A helical binder that meets a surface of strands and loops has to satisfy several kinds of chemistry at once. The site considered here, on a LytTR family transcriptional regulator from Emticicia, combines methionines and other nonpolar side chains with charged arginines and polar backbone groups. Because a helix spends most of its own backbone hydrogen bonds internally, it must answer all of these with side chains.

The target sequence is: MNEEKIAIGARMSVDPENIVLLKANQNYTQLYLDNGRMLIVATTLKVLEQRFLTTNSFYRLDRAHMVNLSYMKNYEVNVGKVIMKNHQEISISRRRRNGFDSFLNEHYNPFNKN

The starting design, a 68-residue minibinder, is: EEEEEEERRILEFALEFLEERNEKLQEIYLKLQESGKSSKSFIKAIKTVLIDNAEIIFSLKEIIKKLQ

Backbone model:
Amino acid sequence: MNEEKIAIGARMSVDPENIVLLKANQNYTQLYLDNGRMLIVATTLKVLEQRFLTTNSFYRLDRAHMVNLSYMKNYEVNVGKVIMKNHQEISISRRRRNGFDSFLNEHYNPFNKN
Amino acid sequence: EEEEEEERRILEFALEFLEERNEKLQEIYLKLQESGKSSKSFIKAIKTVLIDNAEIIFSLKEIIKKLQ
């Protein structure tokens, strides 16, 4: 269990279970935590994405957003809107929707929930 | 060459220093967000410093890349 922490900076690590989403701002990344707090790190989302590959619940929605699907509240498929439990909403471009839909069907909805 | 290697070493030392200090400031920022006693303007000022530091750190990394 202790080996699940992920390095997010020079000497900082986080438990990925506590992260709702990551938002890139070109030269820094904001990490939104499940307790309503936010971290600001000088590590790019591209680098963080590679570090989070060992965690199957994270998905890179676009250049600026990577979400923890464990904290996804709703996904409005027809309009491509992801709603997170912290109430943030992220629009997925039409180009990226098919990949996201396929990922969800394969990993989070193998059939129907019922 | 020898000049670029020395410049790279100087910049790498500066980068390590700034990253360490920024990590400590991040810890302070987390605690301020938890306490609820600090004013919103003070917390926002700390956030601004963290963002500024992140931009400086990024710039140093880019310069170091060019010296490689």

Every structure described here, and every verdict on whether an edit strengthens, weakens or maintains binding, comes from computation rather than measurement. In the starting model, the binder's first helix runs past target residues A10 to M12 and R37 to I40, while its second helix meets N27, Y28, M38, I40 and A42. Each design is compared with its parent, the best design up to that point. Edited positions always belong to the binder.

The first design carries K47→L, and its predicted affinity marks a decline from the parent. The lysine, on the second helix, lies against M38 and I40 of the target, whereas the leucine variant cannot be placed with confidence. Leucine might seem suited to such nonpolar neighbours, but lysine's long, flexible chain may reach them more easily.

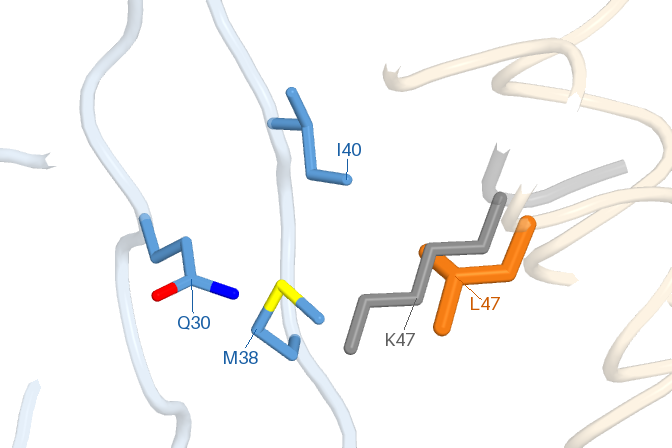
K47→L near target Q30, M38 and I40, with the old side chain in gray, the new one in orange and target residues in blue. These views use one predicted model apiece and draw its polar contacts as dashes; the text counts only contacts that most of the models share.

If Q33→E and E55→I are introduced together, binding is expected to weaken. In the parent, Q33 touches target R37 and hydrogen-bonds to the M38 backbone, and E55 hydrogen-bonds to target N27. Glutamate lacks glutamine's hydrogen-bond donor and isoleucine has no polar group, so either edit could be responsible. The variant has no reliable modelled position.

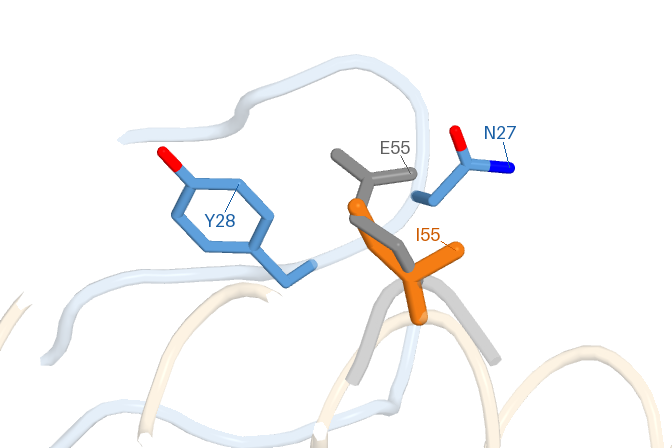
E55→I beside target N27 and Y28.

When introduced into the starting design, E23→Q has little effect on predicted binding. The glutamate rests against target R11 and M12; the glutamine keeps only R11, and binder E19 loses touch with A10. The charge forms no salt bridge in this parent, which may be why it can be spared. The parent is retained.

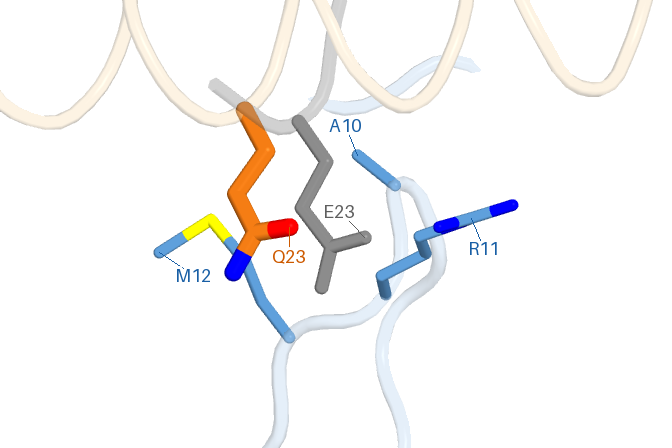
E23→Q beside target A10, R11 and M12.

In terms of predicted binding, Q26→N makes the binder far superior to the parent. Both amides sit against target M12 and L39 and hydrogen-bond to the backbone of I40, but asparagine is one methylene shorter. Around it, binder N22 gains a hydrogen bond to the I40 backbone, E23 forms a salt bridge with R11, and E19 reaches R11 as well. The shorter side chain plausibly lets the first helix settle closer to the target. This design becomes the parent.

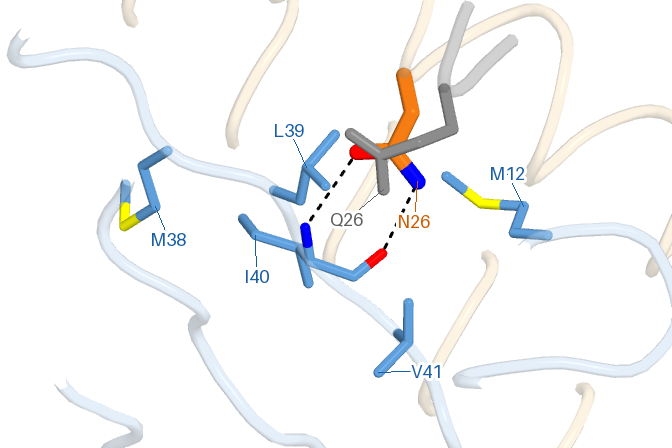
Q26→N among target M12, M38, L39, I40 and V41.

Taken on its own in this new parent, E23→Q appears to disfavor binding in the model. The glutamate now has a salt bridge with target R11 to lose. Glutamine contacts A10, R11 and M12 and bonds to the R11 backbone, and binder E19 gains a bond to the A10 backbone, but N22 gives up its bond to I40. The cost of an edit evidently depends on the interface around it.

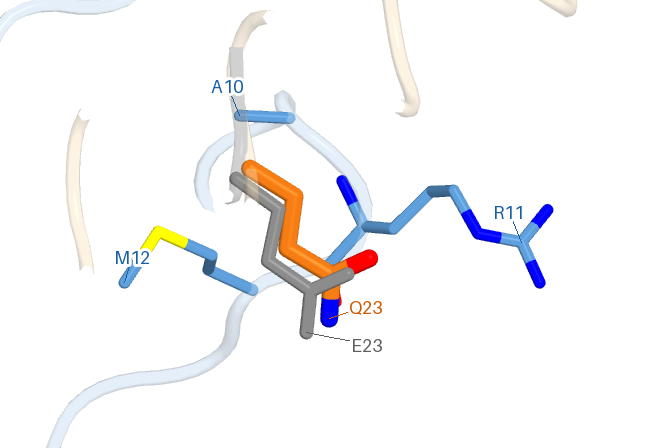
E23→Q with target A10, R11 and M12.

For E34→W with L50→Y, the affinity prediction is a steep decline. E34 pairs with target R37, and L50, on the second helix, rests on I40. The edits remove a salt bridge and introduce large rings at both positions, and no dependable complex emerges. Crowding is a reasonable suspicion, although the two effects cannot be separated.

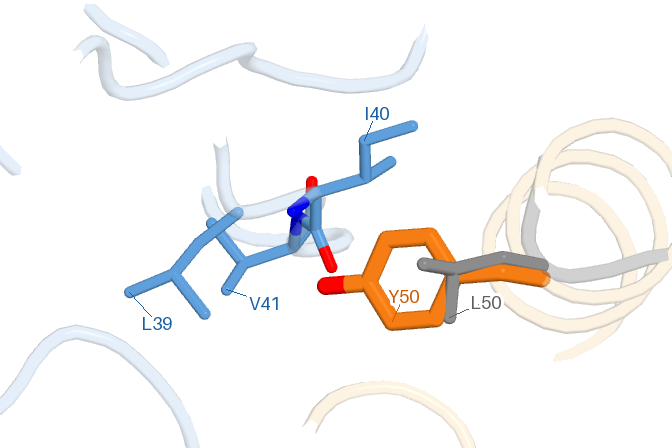
L50→Y, laid onto the parent's pose, near target L39, I40 and V41.

If E34→Q is combined with E55→I, binding is predicted to weaken greatly. The design forfeits the charge that pairs with target R37 and the group that hydrogen-bonds to N27, and its placement is uncertain. E55→I has now appeared in two weaker designs, which casts suspicion on it without isolating it.

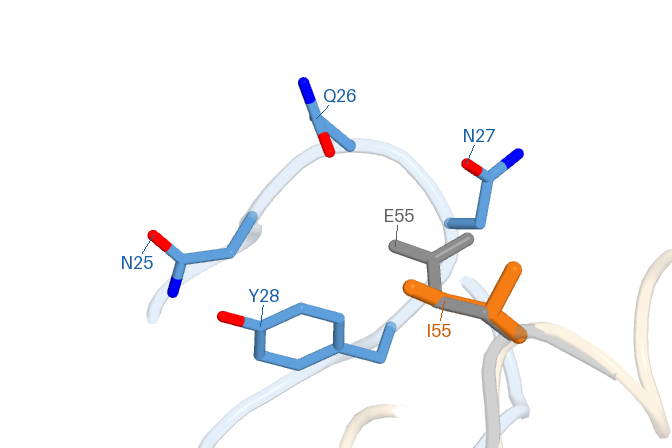
E55→I near target N25, Q26, N27 and Y28.

Introduced together, N22→Q and K31→A improve computed binding. The longer amide at position 22 keeps the hydrogen bond to the target's I40 backbone and also reaches A10. K31 has no consistent contact, and alanine only grazes R37. Elsewhere in the binder, E19 trades packing on A10 for a bond to its backbone, E20 gains a salt bridge with R11, and Y29 leaves I40. The glutamine's reach is an attractive explanation, but the credit belongs to the pair, and both edits are carried forward.

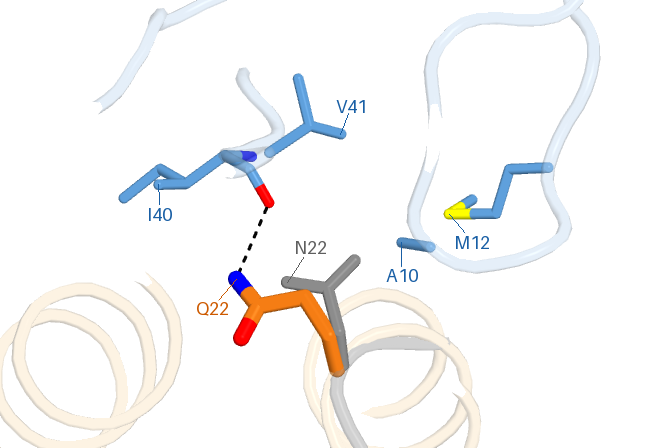
N22→Q near target A10, M12, I40 and V41.

As a predicted partner for the target, the N26→W design is far inferior to the parent. Asparagine fits against target M12 and L39 while bonding to the I40 backbone; with tryptophan, the model finds no convincing arrangement. A position that favors asparagine over glutamine probably has no room for an indole.

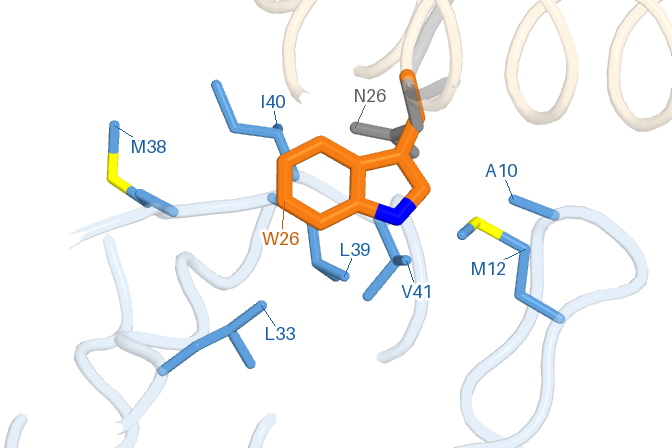
N26→W, laid onto the parent's pose, among target A10, M12, L33 and M38 to V41.

By itself, L30→Q appears strongly to disfavor modelled binding. Leucine lies against target R37 and L39, and its backbone hydrogen-bonds to R37. Glutamine retains only the L39 contact, and binder Q33 loses its bond to the M38 backbone. This amide seems to give up packing without finding a polar partner in return.

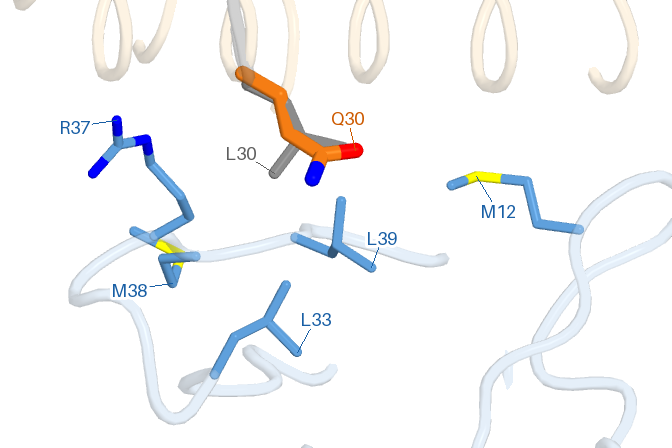
L30→Q near target M12, L33, R37, M38 and L39.

Predicted affinity falls sharply with E20→D and I51→L. Aspartate preserves the salt bridge with target R11 but not the accompanying packing, and leucine touches Y28 and I40 just as isoleucine does. These modest differences in contact do not account for so large a loss.

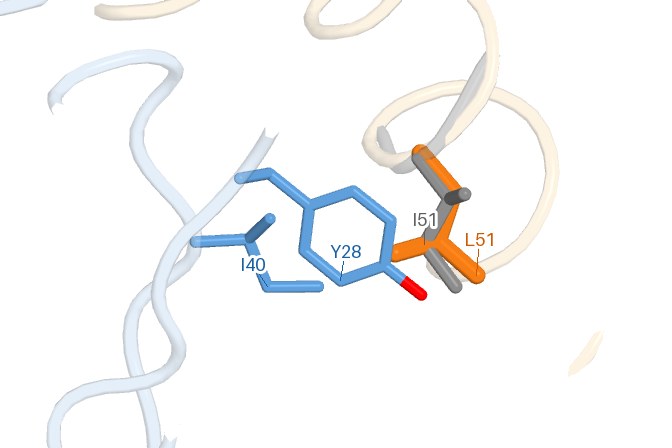
I51→L against target Y28 and I40.

If the binder receives Q33→K and S41→A, binding is expected to become much weaker. Position 41, on the second helix, makes no lasting target contact in either form. Q33 lies against target R37 and bonds to the M38 backbone, and lysine keeps neither interaction, perhaps because the arginine repels it. That makes Q33→K the likelier cause, though it is not tested alone.

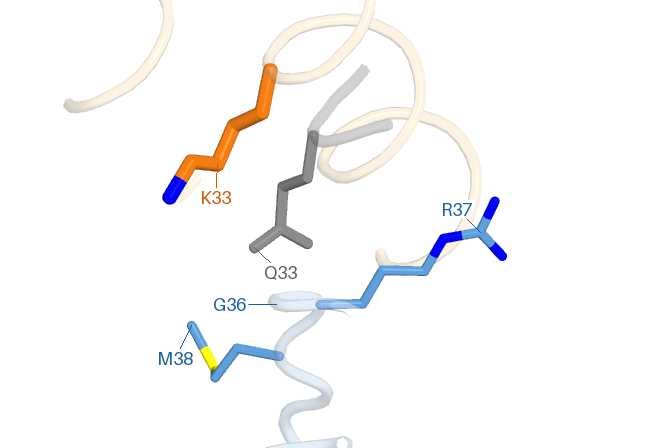
Q33→K near target G36, R37 and M38.

When L30→N is introduced, predicted binding improves. Asparagine gives up leucine's contact with target L39 and the backbone bond to R37, but stays against R37 and hydrogen-bonds to the M38 backbone. Binder Q33 releases both of those residues and K47 leaves I40, while E19 gains packing on A10 and E55 on Y28. Since glutamine at position 30 makes no bond to M38, the gain probably reflects an amide of suitable length rather than polarity alone. This design is the new parent.

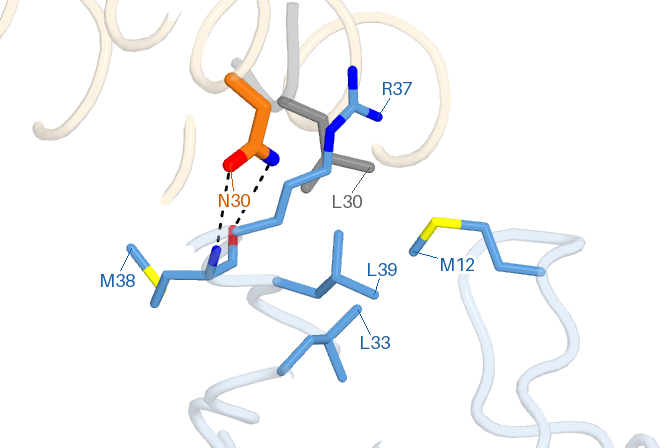
L30→N near target M12, L33, R37, M38 and L39.

In terms of computed binding, the reversion N26→Q leaves the binder far below the parent. Glutamine keeps the contacts with target M12, L39 and I40 and even adds a bond to the M38 backbone. However, binder N30 loses its own bond there, and E55 leaves Y28. The longer side chain seems to compete with its neighbour instead of complementing it.

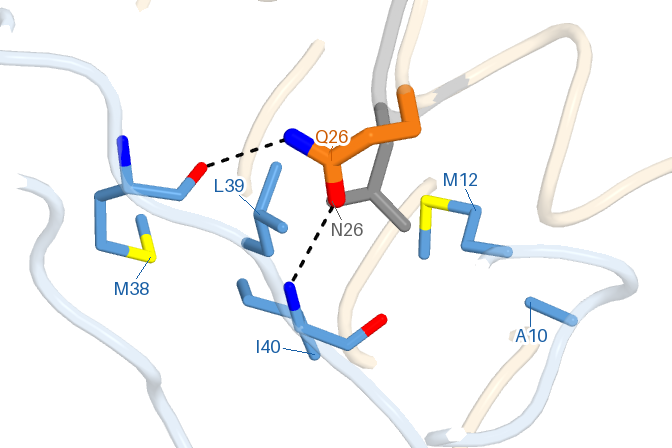
N26→Q among target A10, M12, M38, L39 and I40.

Taken together, E20→G and E34→R appear neutral for predicted binding. Both salt bridges disappear: glycine scarcely meets target R11, and the new arginine makes no persistent contact in place of the pairing with R37. Binder E16 gains a backbone hydrogen bond to R11, which may compensate in part. These ion pairs thus look dispensable here, which cautions against blaming position 34 for the earlier losses. The parent stands.

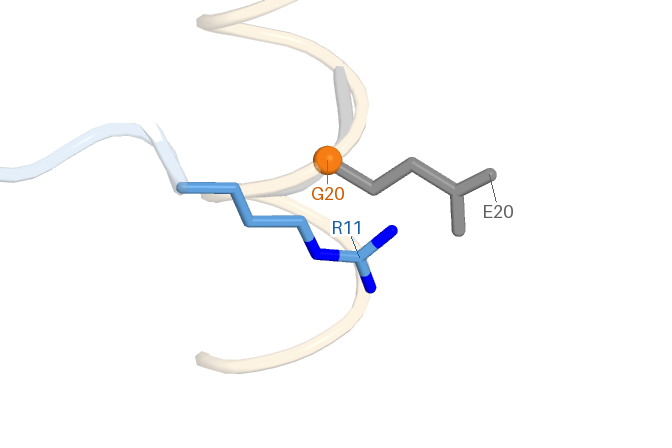
E20→G beside target R11.

The affinity predicted for Q22→V with L50→V is lower than the parent's. The valines still touch target A10 and I40, respectively, but position 22 can no longer hydrogen-bond to the I40 backbone, and binder E55 loses its hold on N27. The missing polar contacts offer a plausible reason, although neither edit is isolated.

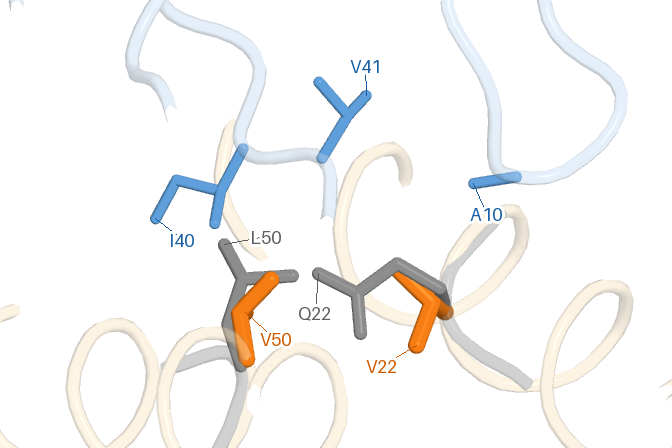
Q22→V and L50→V near target A10, I40 and V41.

If K47→I and I57→Y are made together, binding is predicted to weaken. Tyrosine preserves the contact with target A42, but isoleucine only brushes M38, on which lysine rests, and I40. Binder E19 loses A10 and I51 loses I40, and new contacts from E16 to R11 and A54 to A42 apparently do not make up for this. As with leucine, a shorter, branched residue may fit position 47 poorly.

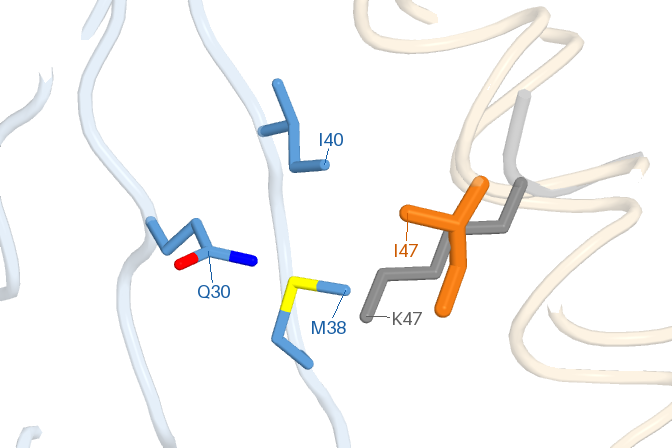
K47→I near target Q30, M38 and I40.

When paired with K47→I, N30→F gives a design whose modelled binding is severely impaired. Phenylalanine still lies against target R37 but cannot bond to the M38 backbone, and isoleucine loses M38 too. The binder's E34 salt bridge goes, along with the I51 contact with I40 and the E55 contact with Y28. Losing M38 from both helices probably contributes, though this parent is never tested with either edit alone.

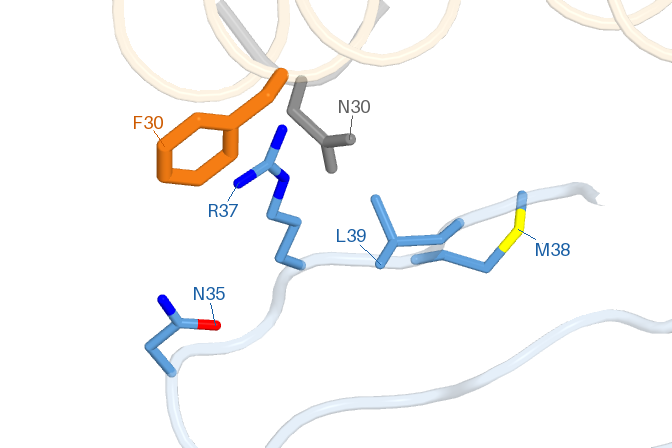
N30→F near target N35, R37, M38 and L39.

For predicted binding, Y29→W puts the binder on par with the parent. Either ring rests on target M38; binder E23 gains a contact with M12, and E55 loses one with Y28. The position seems to have room for a larger aromatic without profiting from it, and the edit is not kept.

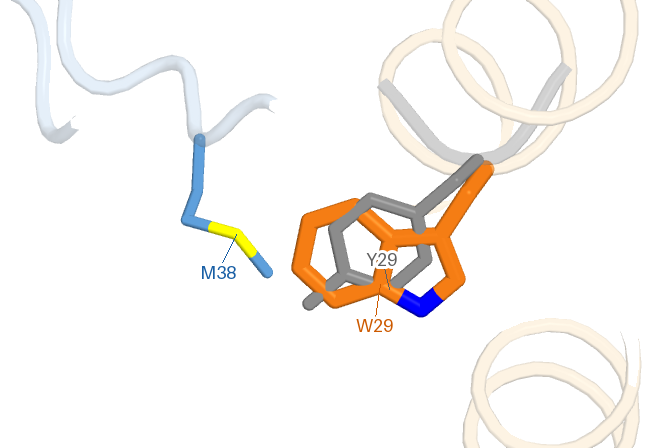
Y29→W against target M38.

The best design overall carries N22→Q, Q26→N, L30→N and K31→A. It is predicted to bind far better than the starting design, and its interface is modelled with confidence.

Its sequence is: EEEEEEERRILEFALEFLEERQEKLNEIYNALQESGKSSKSFIKAIKTVLIDNAEIIFSLKEIIKKLQ

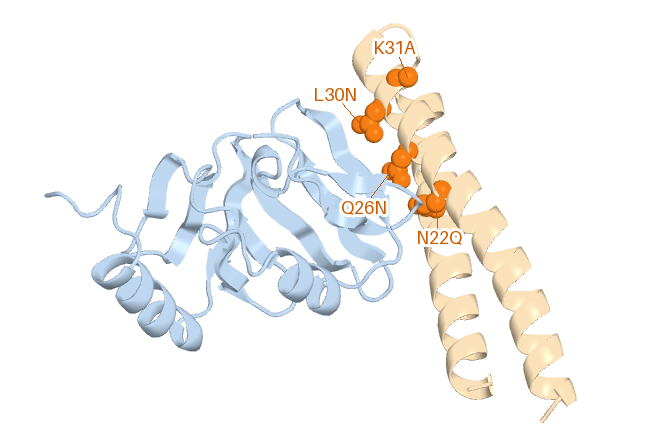
The final complex, with the target in pale blue, the binder in pale orange and side chains that differ from the start as orange spheres.

The predictions favor, above all, a row of amides on the binder's first helix, matched in length to the target strand they face. Glutamine at 22 and asparagine at 26 bond to the backbone of target I40, and asparagine at 30 bonds to that of M38. The evidence is firmest at 26 and 30, where single edits show that one extra methylene is costly. Nonpolar packing surrounds these bonds: tyrosine or tryptophan at binder position 29 and the long chain of K47 cover target M38, L50 and I51 meet I40, and I57 meets A42. At target N27, the favored design keeps F58 and a hydrogen bond from E55, although the latter's importance is inferred only from paired edits.

Among the acidic residues facing the target's arginines, E23 is favored where it pairs with R11, whereas E20 and E34 can be replaced together at little predicted cost. The predictions argue against bulk at 26, glutamine at 26 or 30, and branched nonpolar residues at 47, and more tentatively against replacing the polar groups at 22, 30 and 55 with nonpolar ones.